# Nanobody substitutions against a Thermoprotei C2H2-type domain-containing protein

The target is a C2H2-type domain-containing protein from Thermoprotei.

Target sequence: MPSASALASKLVPYVARIAAGIRVDRKKIEEIAGPSMARIALEVIDRVVPWIVTTRNGLLRCGLCGKGPFTKRGLYLHLIRVHQADIRYMIEDELERLIKVMHTYGAWKI

Starting nanobody, numbered sequentially along the chain: DVQLQASGGGSVQAGGSLRLSCVASQNIDDFYFMGWYRQVPGSQRERVALIMRKRATYAGSVEGRFTISRDNAKNSIYLQMNNLKPEDSAVYYCRARDQGDYWGQGTQVTVSS

This is the structural model for those sequences.
């Protein structure tokens, strides 16, 4: 079973594509995460994406450093080249947090 | 709504130290990240340091010299700036992010040769 760190590394390109407004195959994300982690991985992506992109006057900007404007591909490449370590840590942190929450709520169903 | 109050700037000789503080009007555990950015007139703001729940990251130009930390009891983050250089002179801004994006007032840091 992959660690949160290993899964986070694999999810970085998908988070970056989604943040840039580029389509991704949801099934591919589910395959990477595996059945037990698929819902958590999708939730993590939804939580991280809004923090790494902003839109100003309809134009894309990096949510971490504010640089822009970018095209969709331009923002994707910027996120990967400049911010991949930060994005990986954001994904990993959210994975660890949601896994802990799911164990707590799953155990006593409240 | 969310208020961020930055302080601790000033003038210092090269090689000196300063400590910046940023106090939030609410519990900082609620933010996904907080951080420090700096801006020289005519340039875009640049990231200096970010602190997330478990991790801090730094711009390469300040790594090893600056340390970001937080004190949840005081709803504050800090930037300890050591071995300051003239190129560190800038207005420093505190930022916090949840679904919103909040910026503090700047605090001026001036480093003389």
């Amino acid at each position: 079973m992959p660690s949160a760190s290993a899964l986070a590394s694999k999810l970085v390109p998908y988070v970056a594509r989604i943040a840039a407004g580029i389509r991704v195959d949801r099934k591919k994300i589910e395959e990477i995460a595996g059945p037990s982690m698929a819902r958590i991985a999708l939730e993590v992506i939804d939580r991280v994406v809004p923090w790494i992109v902003t839109t100003r006057n309809g134009l894309l900007r990096c949510g971490l450093c504010g640089k822009g404007p970018f095209t969709k591909r331009g923002l994707y490449l910027h996120l990967i080249r400049v911010h991949q370590a930060d994005i990986r840590y954001m994904i990993e942190d959210e994975l660890e947090r949601l896994i802990k929450v799911m164990h707590t709520y799953g155990a006593w169903k409240i | 709504d969310v208020q961020l109050q930055a302080s601790g700037g000033g003038s210092v000789q090269a090689g000196g130290s300063l400590r910046l503080s940023c106090v939030a009007s609410q519990n900082i555990d609620d933010f996904y990240f907080m951080g420090w950015y700096r801006q020289v007139p005519g340039s875009q703001r640049e990231r200096v340091a970010l602190i997330m729940r478990k991790r801090a990251t730094y711009a390469g130009s300040v790594e090893g010299r600056f340390t970001i930390s937080r004190d949840n009891a005081k709803n504050s983050i800090y930037l300890q700036m050591n071995n300051l250089k003239p190129e560190d002179s800038a207005v420093y801004y505190c930022r916090a992010r949840d679904q919103g994006d909040y910026w503090g007032q700047g605090t001026q840091v001036t480093v003389s040769s």

All structures and binding outcomes here are computed predictions, not measurements.

## 1. Thr57His

The starting nanobody is the first template. Its Thr57, in CDR2, hydrogen-bonds to target Asp86 and rests against Tyr89. With Thr57His, predicted binding goes down. The mutant has no reliable placement on the target, perhaps because an imidazole ring cannot stand in for a small hydroxyl beside Asp86. The template keeps threonine.

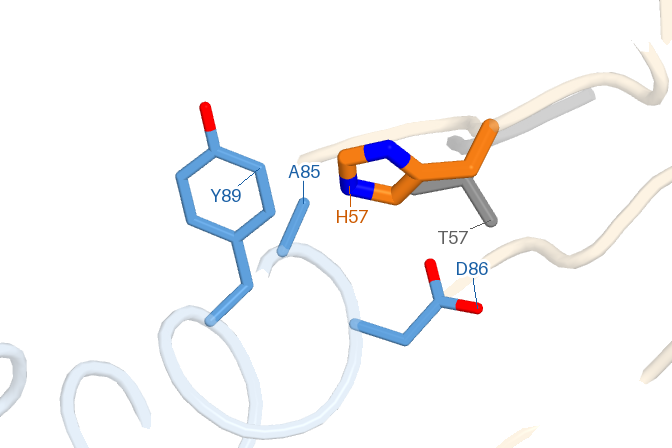
Thr57His, with the old side chain in gray, the new one in orange, and target Ala85, Asp86 and Tyr89 in blue. Throughout, dashed lines are the polar contacts of just the one model drawn; the description keeps to bonds found in a majority of the models.

## 2. Arg97Glu

Binder Arg97, in CDR3, hydrogen-bonds to the backbone of target Pro50 and lies against Trp51. The Arg97Glu mutant is modelled as a compromised binder and is dropped. Its binding geometry is uncertain. Glutamate is shorter and cannot donate a hydrogen bond to a backbone carbonyl, which probably costs it the link to Pro50.

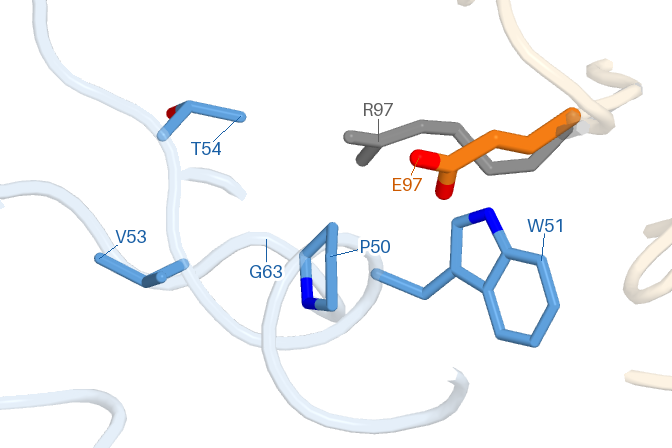
Arg97Glu, overlaid on the template's pose, with target Pro50, Trp51 and Gly63.

## 3. Arg53Gly

In the binder's CDR2, Arg53 forms salt bridges with target Asp93 and Glu94 while touching the target's like-charged Arg97. With Arg53Gly, the nanobody is expected to bind less avidly, so arginine stays. No dependable complex emerges. Losing the salt bridges and loosening the loop may outweigh any relief from charge repulsion.

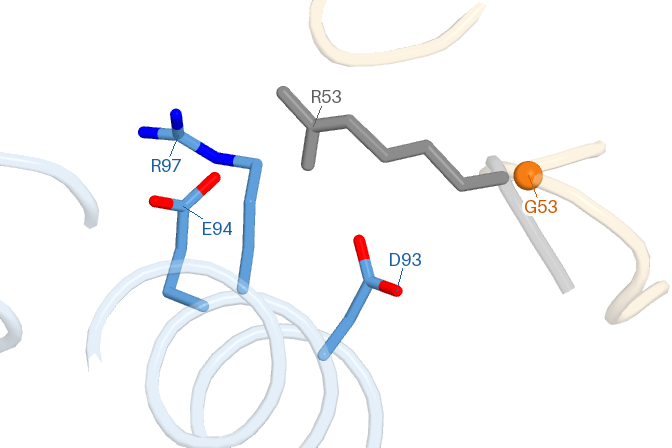
Arg53Gly, superimposed on the template's pose, with target Asp93, Glu94 and Arg97.

## 4. Arg55Pro

Binder Arg55, also in CDR2, leans on target Tyr89. The binder bearing Arg55Pro is predicted to underperform the template and is set aside. Its contacts cannot be assigned with confidence. Proline restricts the backbone and removes an amide hydrogen, so it may distort the loop facing Tyr89.

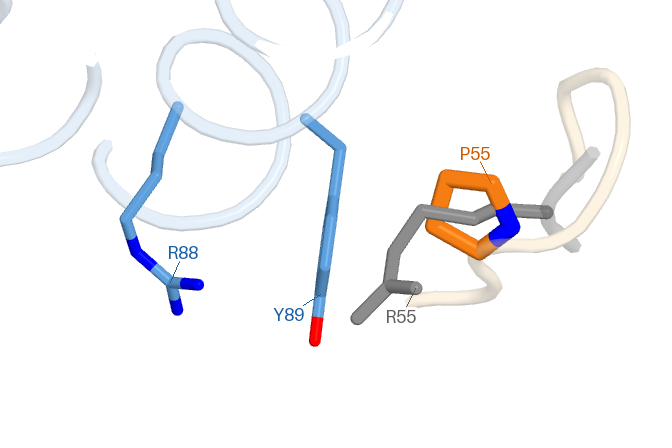
Arg55Pro beside target Arg88 and Tyr89.

## 5. Arg55Met/Arg97Phe

Two binder arginines become hydrophobic: Arg55, which touches target Tyr89, and Arg97, which meets target Pro50 and Trp51. The prediction for Arg55Met/Arg97Phe: a worse binder. The mutant finds no clear docking position and is not kept. Phenylalanine cannot supply the hydrogen bond to Pro50, but this pair alone does not show which substitution is responsible.

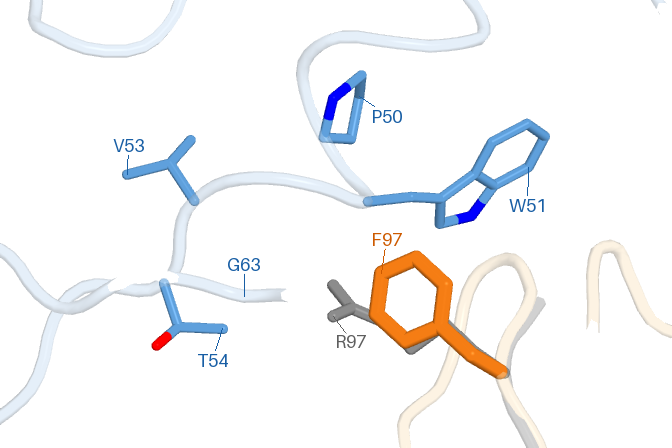
Arg97Phe from the double mutant, overlaid on the template's pose, with target Pro50, Trp51 and Gly63.

## 6. Phe33Thr/Arg97Val

Binder Phe33, in CDR1, covers the hydrophobic target residues Leu64 and Met90, while binder Arg97 engages target Pro50 and Trp51. Predicted affinity after Phe33Thr/Arg97Val stands below that of the template, which is retained. The modelled pose is unreliable. Both replacements are short and branched, and either could leave a gap in the interface.

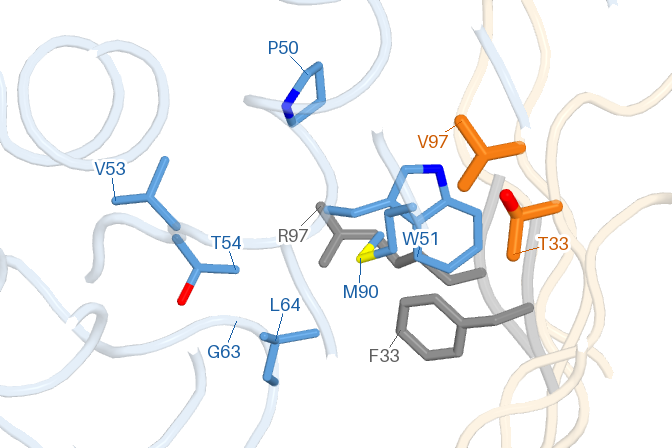
Phe33Thr/Arg97Val with target Pro50, Trp51, Leu64 and Met90.

## 7. Arg95Leu/Gln99Tyr

In the binder's CDR3, Arg95 hydrogen-bonds to the backbone of target Gly63 and Leu64, whereas Gln99 makes no lasting contact. With Arg95Leu/Gln99Tyr, computed binding goes down, and neither substitution is kept. The mutant's placement is uncertain. Leucine's inability to replace those hydrogen bonds is a plausible cause, although the tyrosine may contribute.

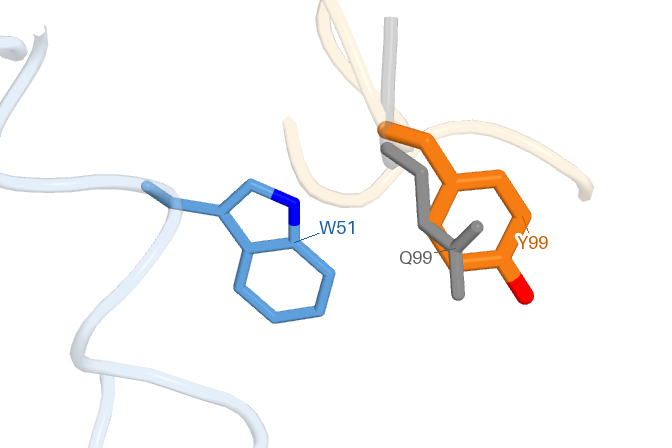
Gln99Tyr, superimposed on the template's pose, with target Trp51.

## 8. Arg97Phe

This substitution now appears alone, replacing the binder arginine that contacts the target's Pro50 backbone and Trp51 ring. The Arg97Phe mutant is predicted to be a weaker binder and is discarded. Again there is no trustworthy pose, so this change could have sufficed for the loss in mutant 5. An aromatic ring offered to Trp51 apparently does not make up for arginine's charge and hydrogen bonding.

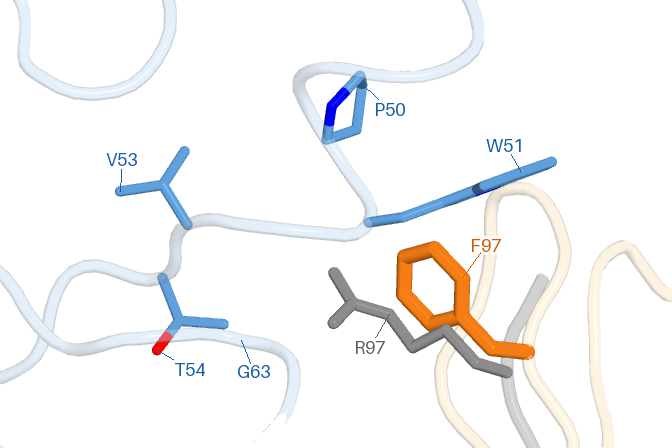
Arg97Phe near target Pro50, Trp51, Val53 and Thr54.

## 9. Tyr32Arg

Binder Tyr32, in CDR1, sits against target Trp51. With Tyr32Arg, the nanobody is expected to bind more avidly, and this mutant becomes the template.

Arg32 preserves the Trp51 contact, although it comes close to the target's positively charged Arg47. Elsewhere, binder Arg55 gains packing against target Glu92 and a salt bridge to Glu96. A flat, cationic guanidinium group can pair well with a tryptophan ring, so the benefit may come from that pairing, from the added CDR2 contacts, or from both.

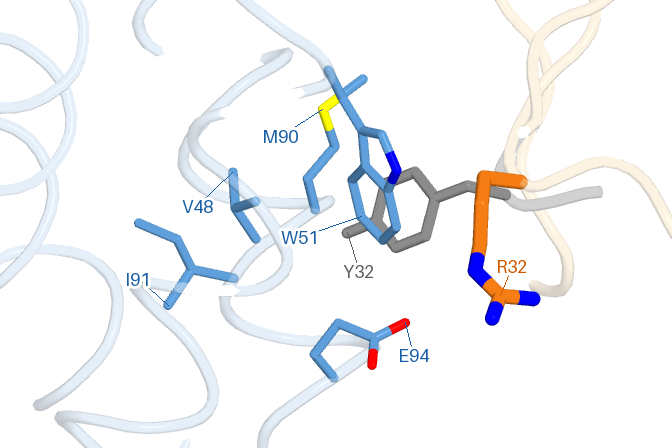
Tyr32Arg with target Trp51, Met90 and Glu94.

## 10. Arg55His

In the new template, binder Arg55 touches target Tyr89 and Glu92 and forms salt bridges with Glu92 and Glu96. The binder bearing Arg55His is predicted to outperform the template by a wide margin and replaces it.

His55 keeps only the Tyr89 contact, so the contacts alone do not explain the gain. A compact ring may fit beside the tyrosine better than a long, flexible chain, without proline's backbone constraint. Surface salt bridges also often contribute little, because water competes for both charges.

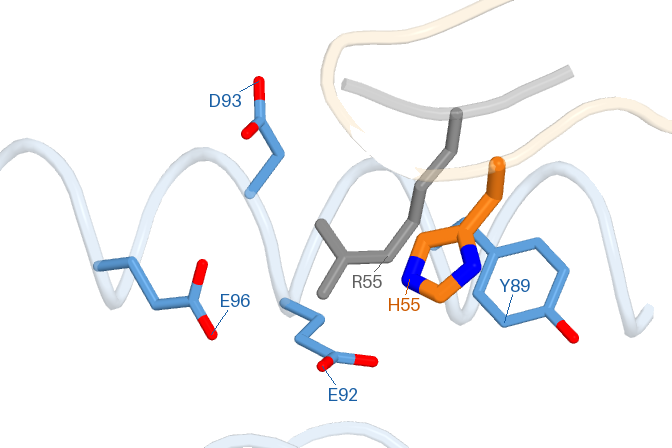
Arg55His with target Tyr89, Glu92, Asp93 and Glu96.

## 11. Leu50Arg/Arg53Leu

In the binder's CDR2, Leu50 rests against target Asp86, and Arg53 now pairs with target Asp93 and Glu96. The prediction for Leu50Arg/Arg53Leu: a much worse binder. No reliable complex forms in the model, and the template stands. Leucine cannot maintain the salt bridges, and arginine may crowd position 50 despite the nearby acid. The two effects are not separated.

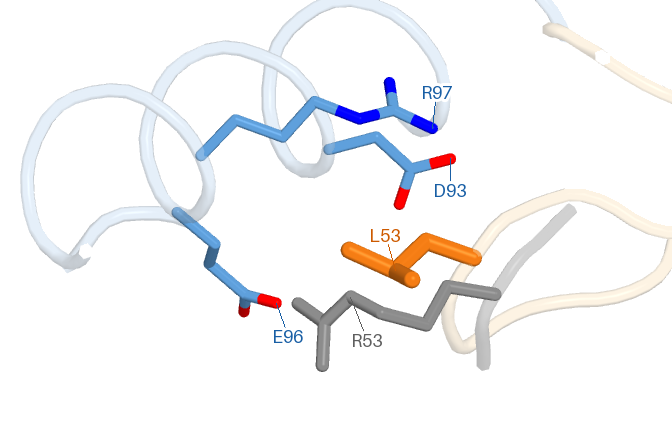
Arg53Leu with target Asp93, Glu96 and Arg97.

## 12. Asp98Gly

Binder Asp98, in CDR3, only grazes target Trp51. Computed affinity after Asp98Gly stands about level with that of the template. Glycine makes similarly marginal contact, suggesting that the carboxylate adds little to the interface. The template keeps aspartate.

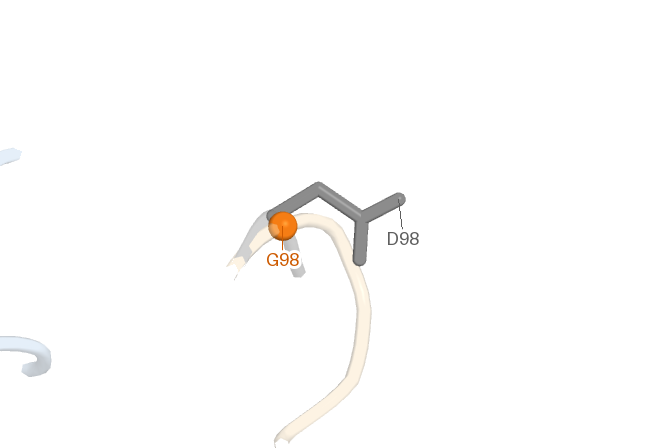
Asp98Gly, with no target residue near enough to be drawn.

## 13. His55Ile/Arg95Phe

Binder His55 lies against target Tyr89, and binder Arg95 hydrogen-bonds to the backbone of target Gly63. With His55Ile/Arg95Phe, predicted binding falls sharply, and the pair is rejected. The mutant has no well-defined pose. Phenylalanine cannot donate the hydrogen bond, and branched isoleucine may fit Tyr89 less well than a flat ring, so either could be responsible.

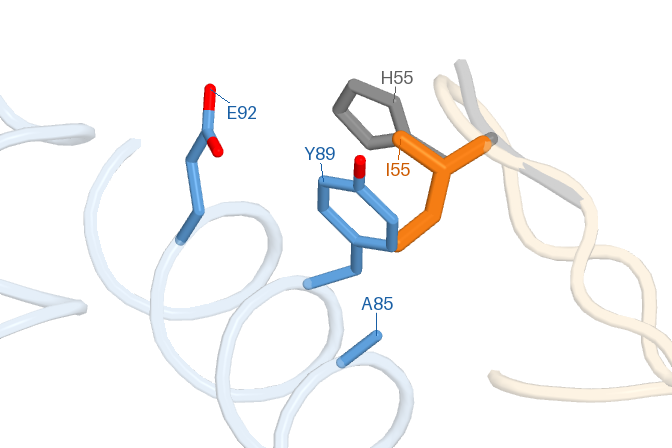
His55Ile, overlaid on the template's pose, with target Ala85, Tyr89 and Glu92.

## 14. Phe31Tyr/Leu50Arg

Binder Phe31, in CDR1, just brushes the target's Arg97, while binder Leu50 contacts target Asp86. The Phe31Tyr/Leu50Arg mutant is modelled as a severely compromised binder and is dropped. Its position on the target is unresolved. Both mutants containing Leu50Arg fare badly, which suggests little room for a long, charged side chain there, although that substitution is not tested alone.

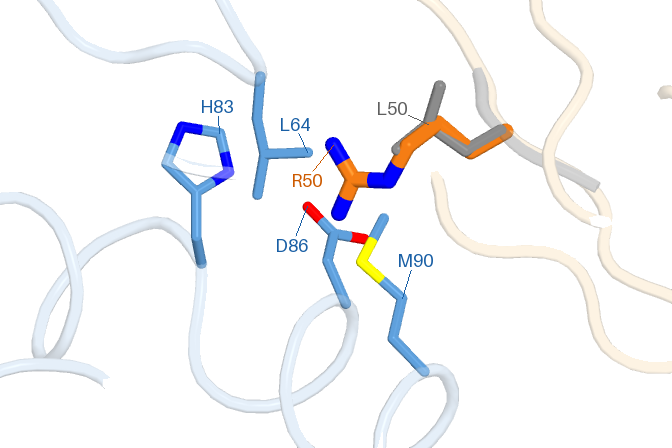
Leu50Arg, superimposed on the template's pose, with target Leu64, His83, Asp86 and Met90.

## 15. Arg95Ser

Binder Arg95 reaches from CDR3 to the backbone of Gly63 in a target loop. With Arg95Ser, the nanobody is expected to bind far less avidly, so arginine stays.

Ser95 makes no persistent contact, and binder Arg97 also loses its hydrogen bond to target Pro50. Serine can donate a hydrogen bond but is probably too short to span this gap. The second loss suggests that Arg95 also helps hold CDR3 in position.

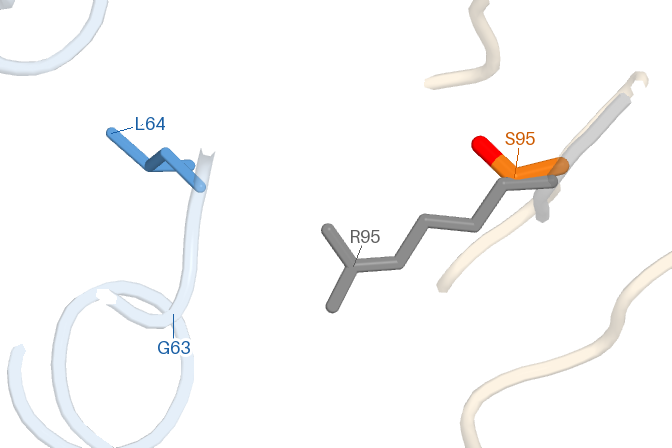
Arg95Ser with target Gly63 and Leu64.

## 16. Arg97Gln

Binder Arg97, which bonds to the target's Pro50 backbone and lies along Trp51, becomes a neutral amide. The binder bearing Arg97Gln is predicted to fall far short of the template and is not kept.

Gln97 still touches Trp51 but lacks the Pro50 bond. Binder Arg53 loses its salt bridge to target Glu96, while binder Arg47 gains contact with target Asp86. Together with the glutamate and phenylalanine mutants, this suggests that position 97 needs arginine's combination of reach, positive charge and hydrogen-bond donors.

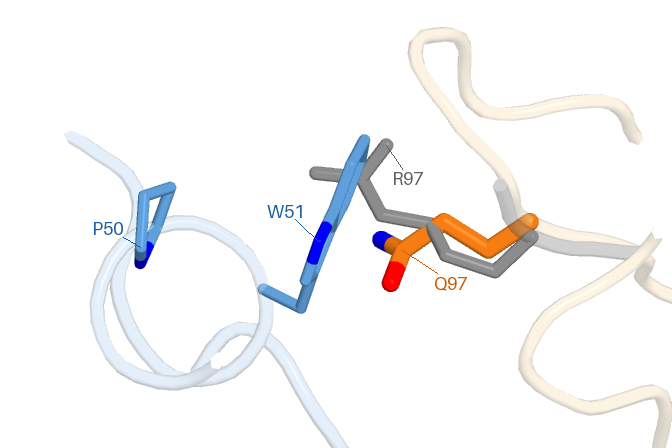
Arg97Gln with target Pro50 and Trp51.

## 17. Arg32Leu

In the current template, binder Arg32 forms a salt bridge with target Glu94 and touches target Trp51 and Arg97, with the positive charges of target Arg47 and Arg97 close by. The prediction for Arg32Leu: a much worse binder, leaving the template unchanged.

Leu32 contacts Trp51 and Glu94 but cannot pair with the acid's charge. Binder Arg53 switches from target Glu96 to Glu94, and binder Arg47 leaves target His83. Tyrosine, leucine and arginine all reach Trp51, so arginine's advantage probably lies in its charged group.

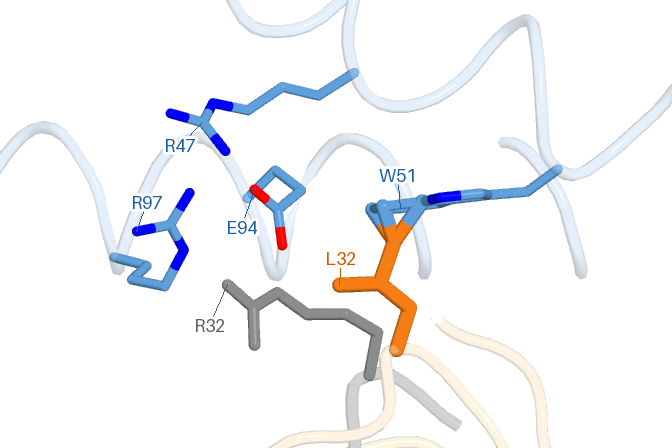
Arg32Leu with target Arg47, Trp51, Glu94 and Arg97.

## 18. Arg53Leu/Thr57Arg

Binder Arg53 forms salt bridges with target Asp93 and Glu96. Binder Thr57 nestles against target Ala85, Asp86 and Tyr89, hydrogen-bonding to the aspartate. Predicted affinity after Arg53Leu/Thr57Arg stands far below that of the template, and the pair is discarded. No convincing pose is found. Lost charge at 53 and added bulk at 57 may both matter, as in mutants 3 and 1.

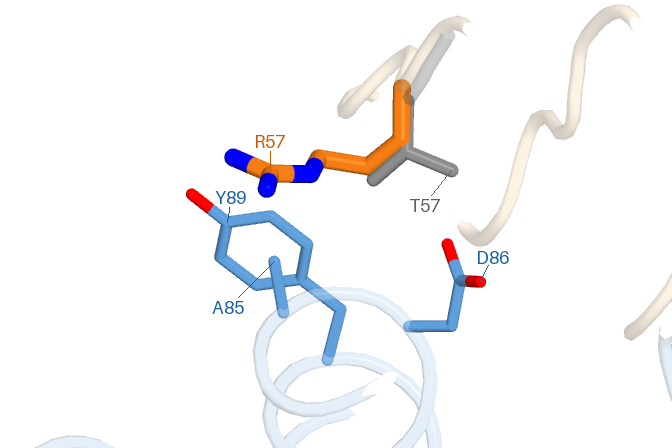
Thr57Arg, overlaid on the template's pose, with target Ala85, Asp86 and Tyr89.

## 19. Asp30Ser/Thr57Ser

Binder Asp30, in CDR1, has no stable partner on the target, while binder Thr57 bonds to target Asp86 and touches Ala85 and Tyr89. With Asp30Ser/Thr57Ser, predicted binding goes up, and both substitutions enter the template.

Ser30 likewise has no stable partner, and Ser57 keeps the hydrogen bond while shedding threonine's packing. Nearby contacts rearrange. Binder Tyr37 shifts its packing from target Leu64 to Cys65, and binder Leu50 moves from target Asp86 to Leu64. Target Asp86 gains contact with binder Met52 but loses its salt bridge to binder Arg47. The smaller serine may let CDR2 settle more comfortably, but neither substitution can be credited alone.

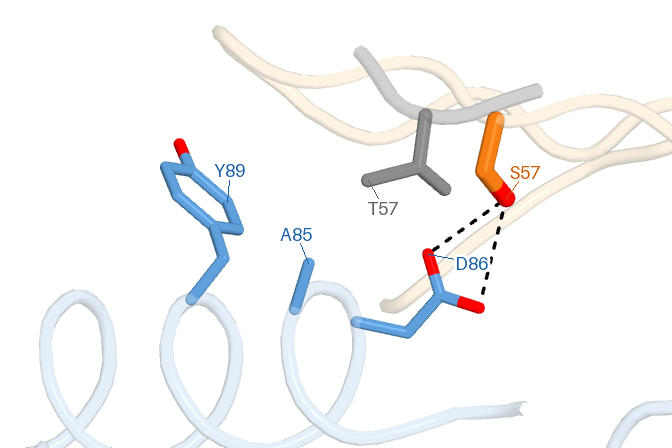
Thr57Ser with target Ala85, Asp86 and Tyr89.

## The final design and what the target favors

The best design overall carries Asp30Ser/Tyr32Arg/Arg55His/Thr57Ser. It is predicted to bind far better than the starting nanobody, and its interface is modelled with confidence.

Final sequence: DVQLQASGGGSVQAGGSLRLSCVASQNIDSFRFMGWYRQVPGSQRERVALIMRKHASYAGSVEGRFTISRDNAKNSIYLQMNNLKPEDSAVYYCRARDQGDYWGQGTQVTVSS

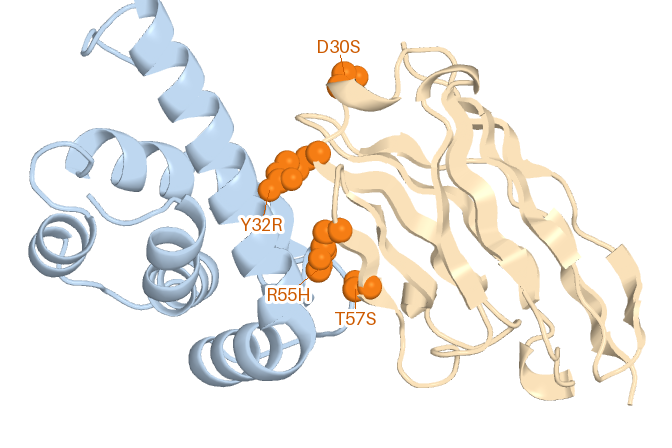
The whole final complex, with the target in pale blue, the binder in pale orange and the side chains of Asp30Ser/Tyr32Arg/Arg55His/Thr57Ser as orange spheres.

The predictions favor arginine at binder positions 32, 53, 95 and 97. Arg32 lies against target Trp51 and Met90, bonds to the Met90 backbone, and forms salt bridges with Asp93 and Glu94. Binder Arg53 also pairs with target Asp93. In CDR3, Arg95 and Arg97 reach the target backbone at Gly63 and Pro50, respectively, and the latter arginine also flanks Trp51.

Around target Asp86 and Tyr89, the predictions favor compact polar side chains. Binder His55 touches both and, in the final model, hydrogen-bonds to Asp86, as does the small hydroxyl of binder Ser57. The target's hydrophobic Leu64 and Met90 are covered by binder Phe33, Leu50 and Met52, with framework Tyr37 and Arg47 meeting target Cys65. Keeping this packing looks favorable, although no single substitution tests it.

The predictions disfavor shortening or neutralizing the four key arginines, proline at 55, bulk at 57 and probably arginine at 50. A nearby target acid is not reason enough to use arginine: at position 55, histidine is predicted to bind much better despite giving up salt bridges.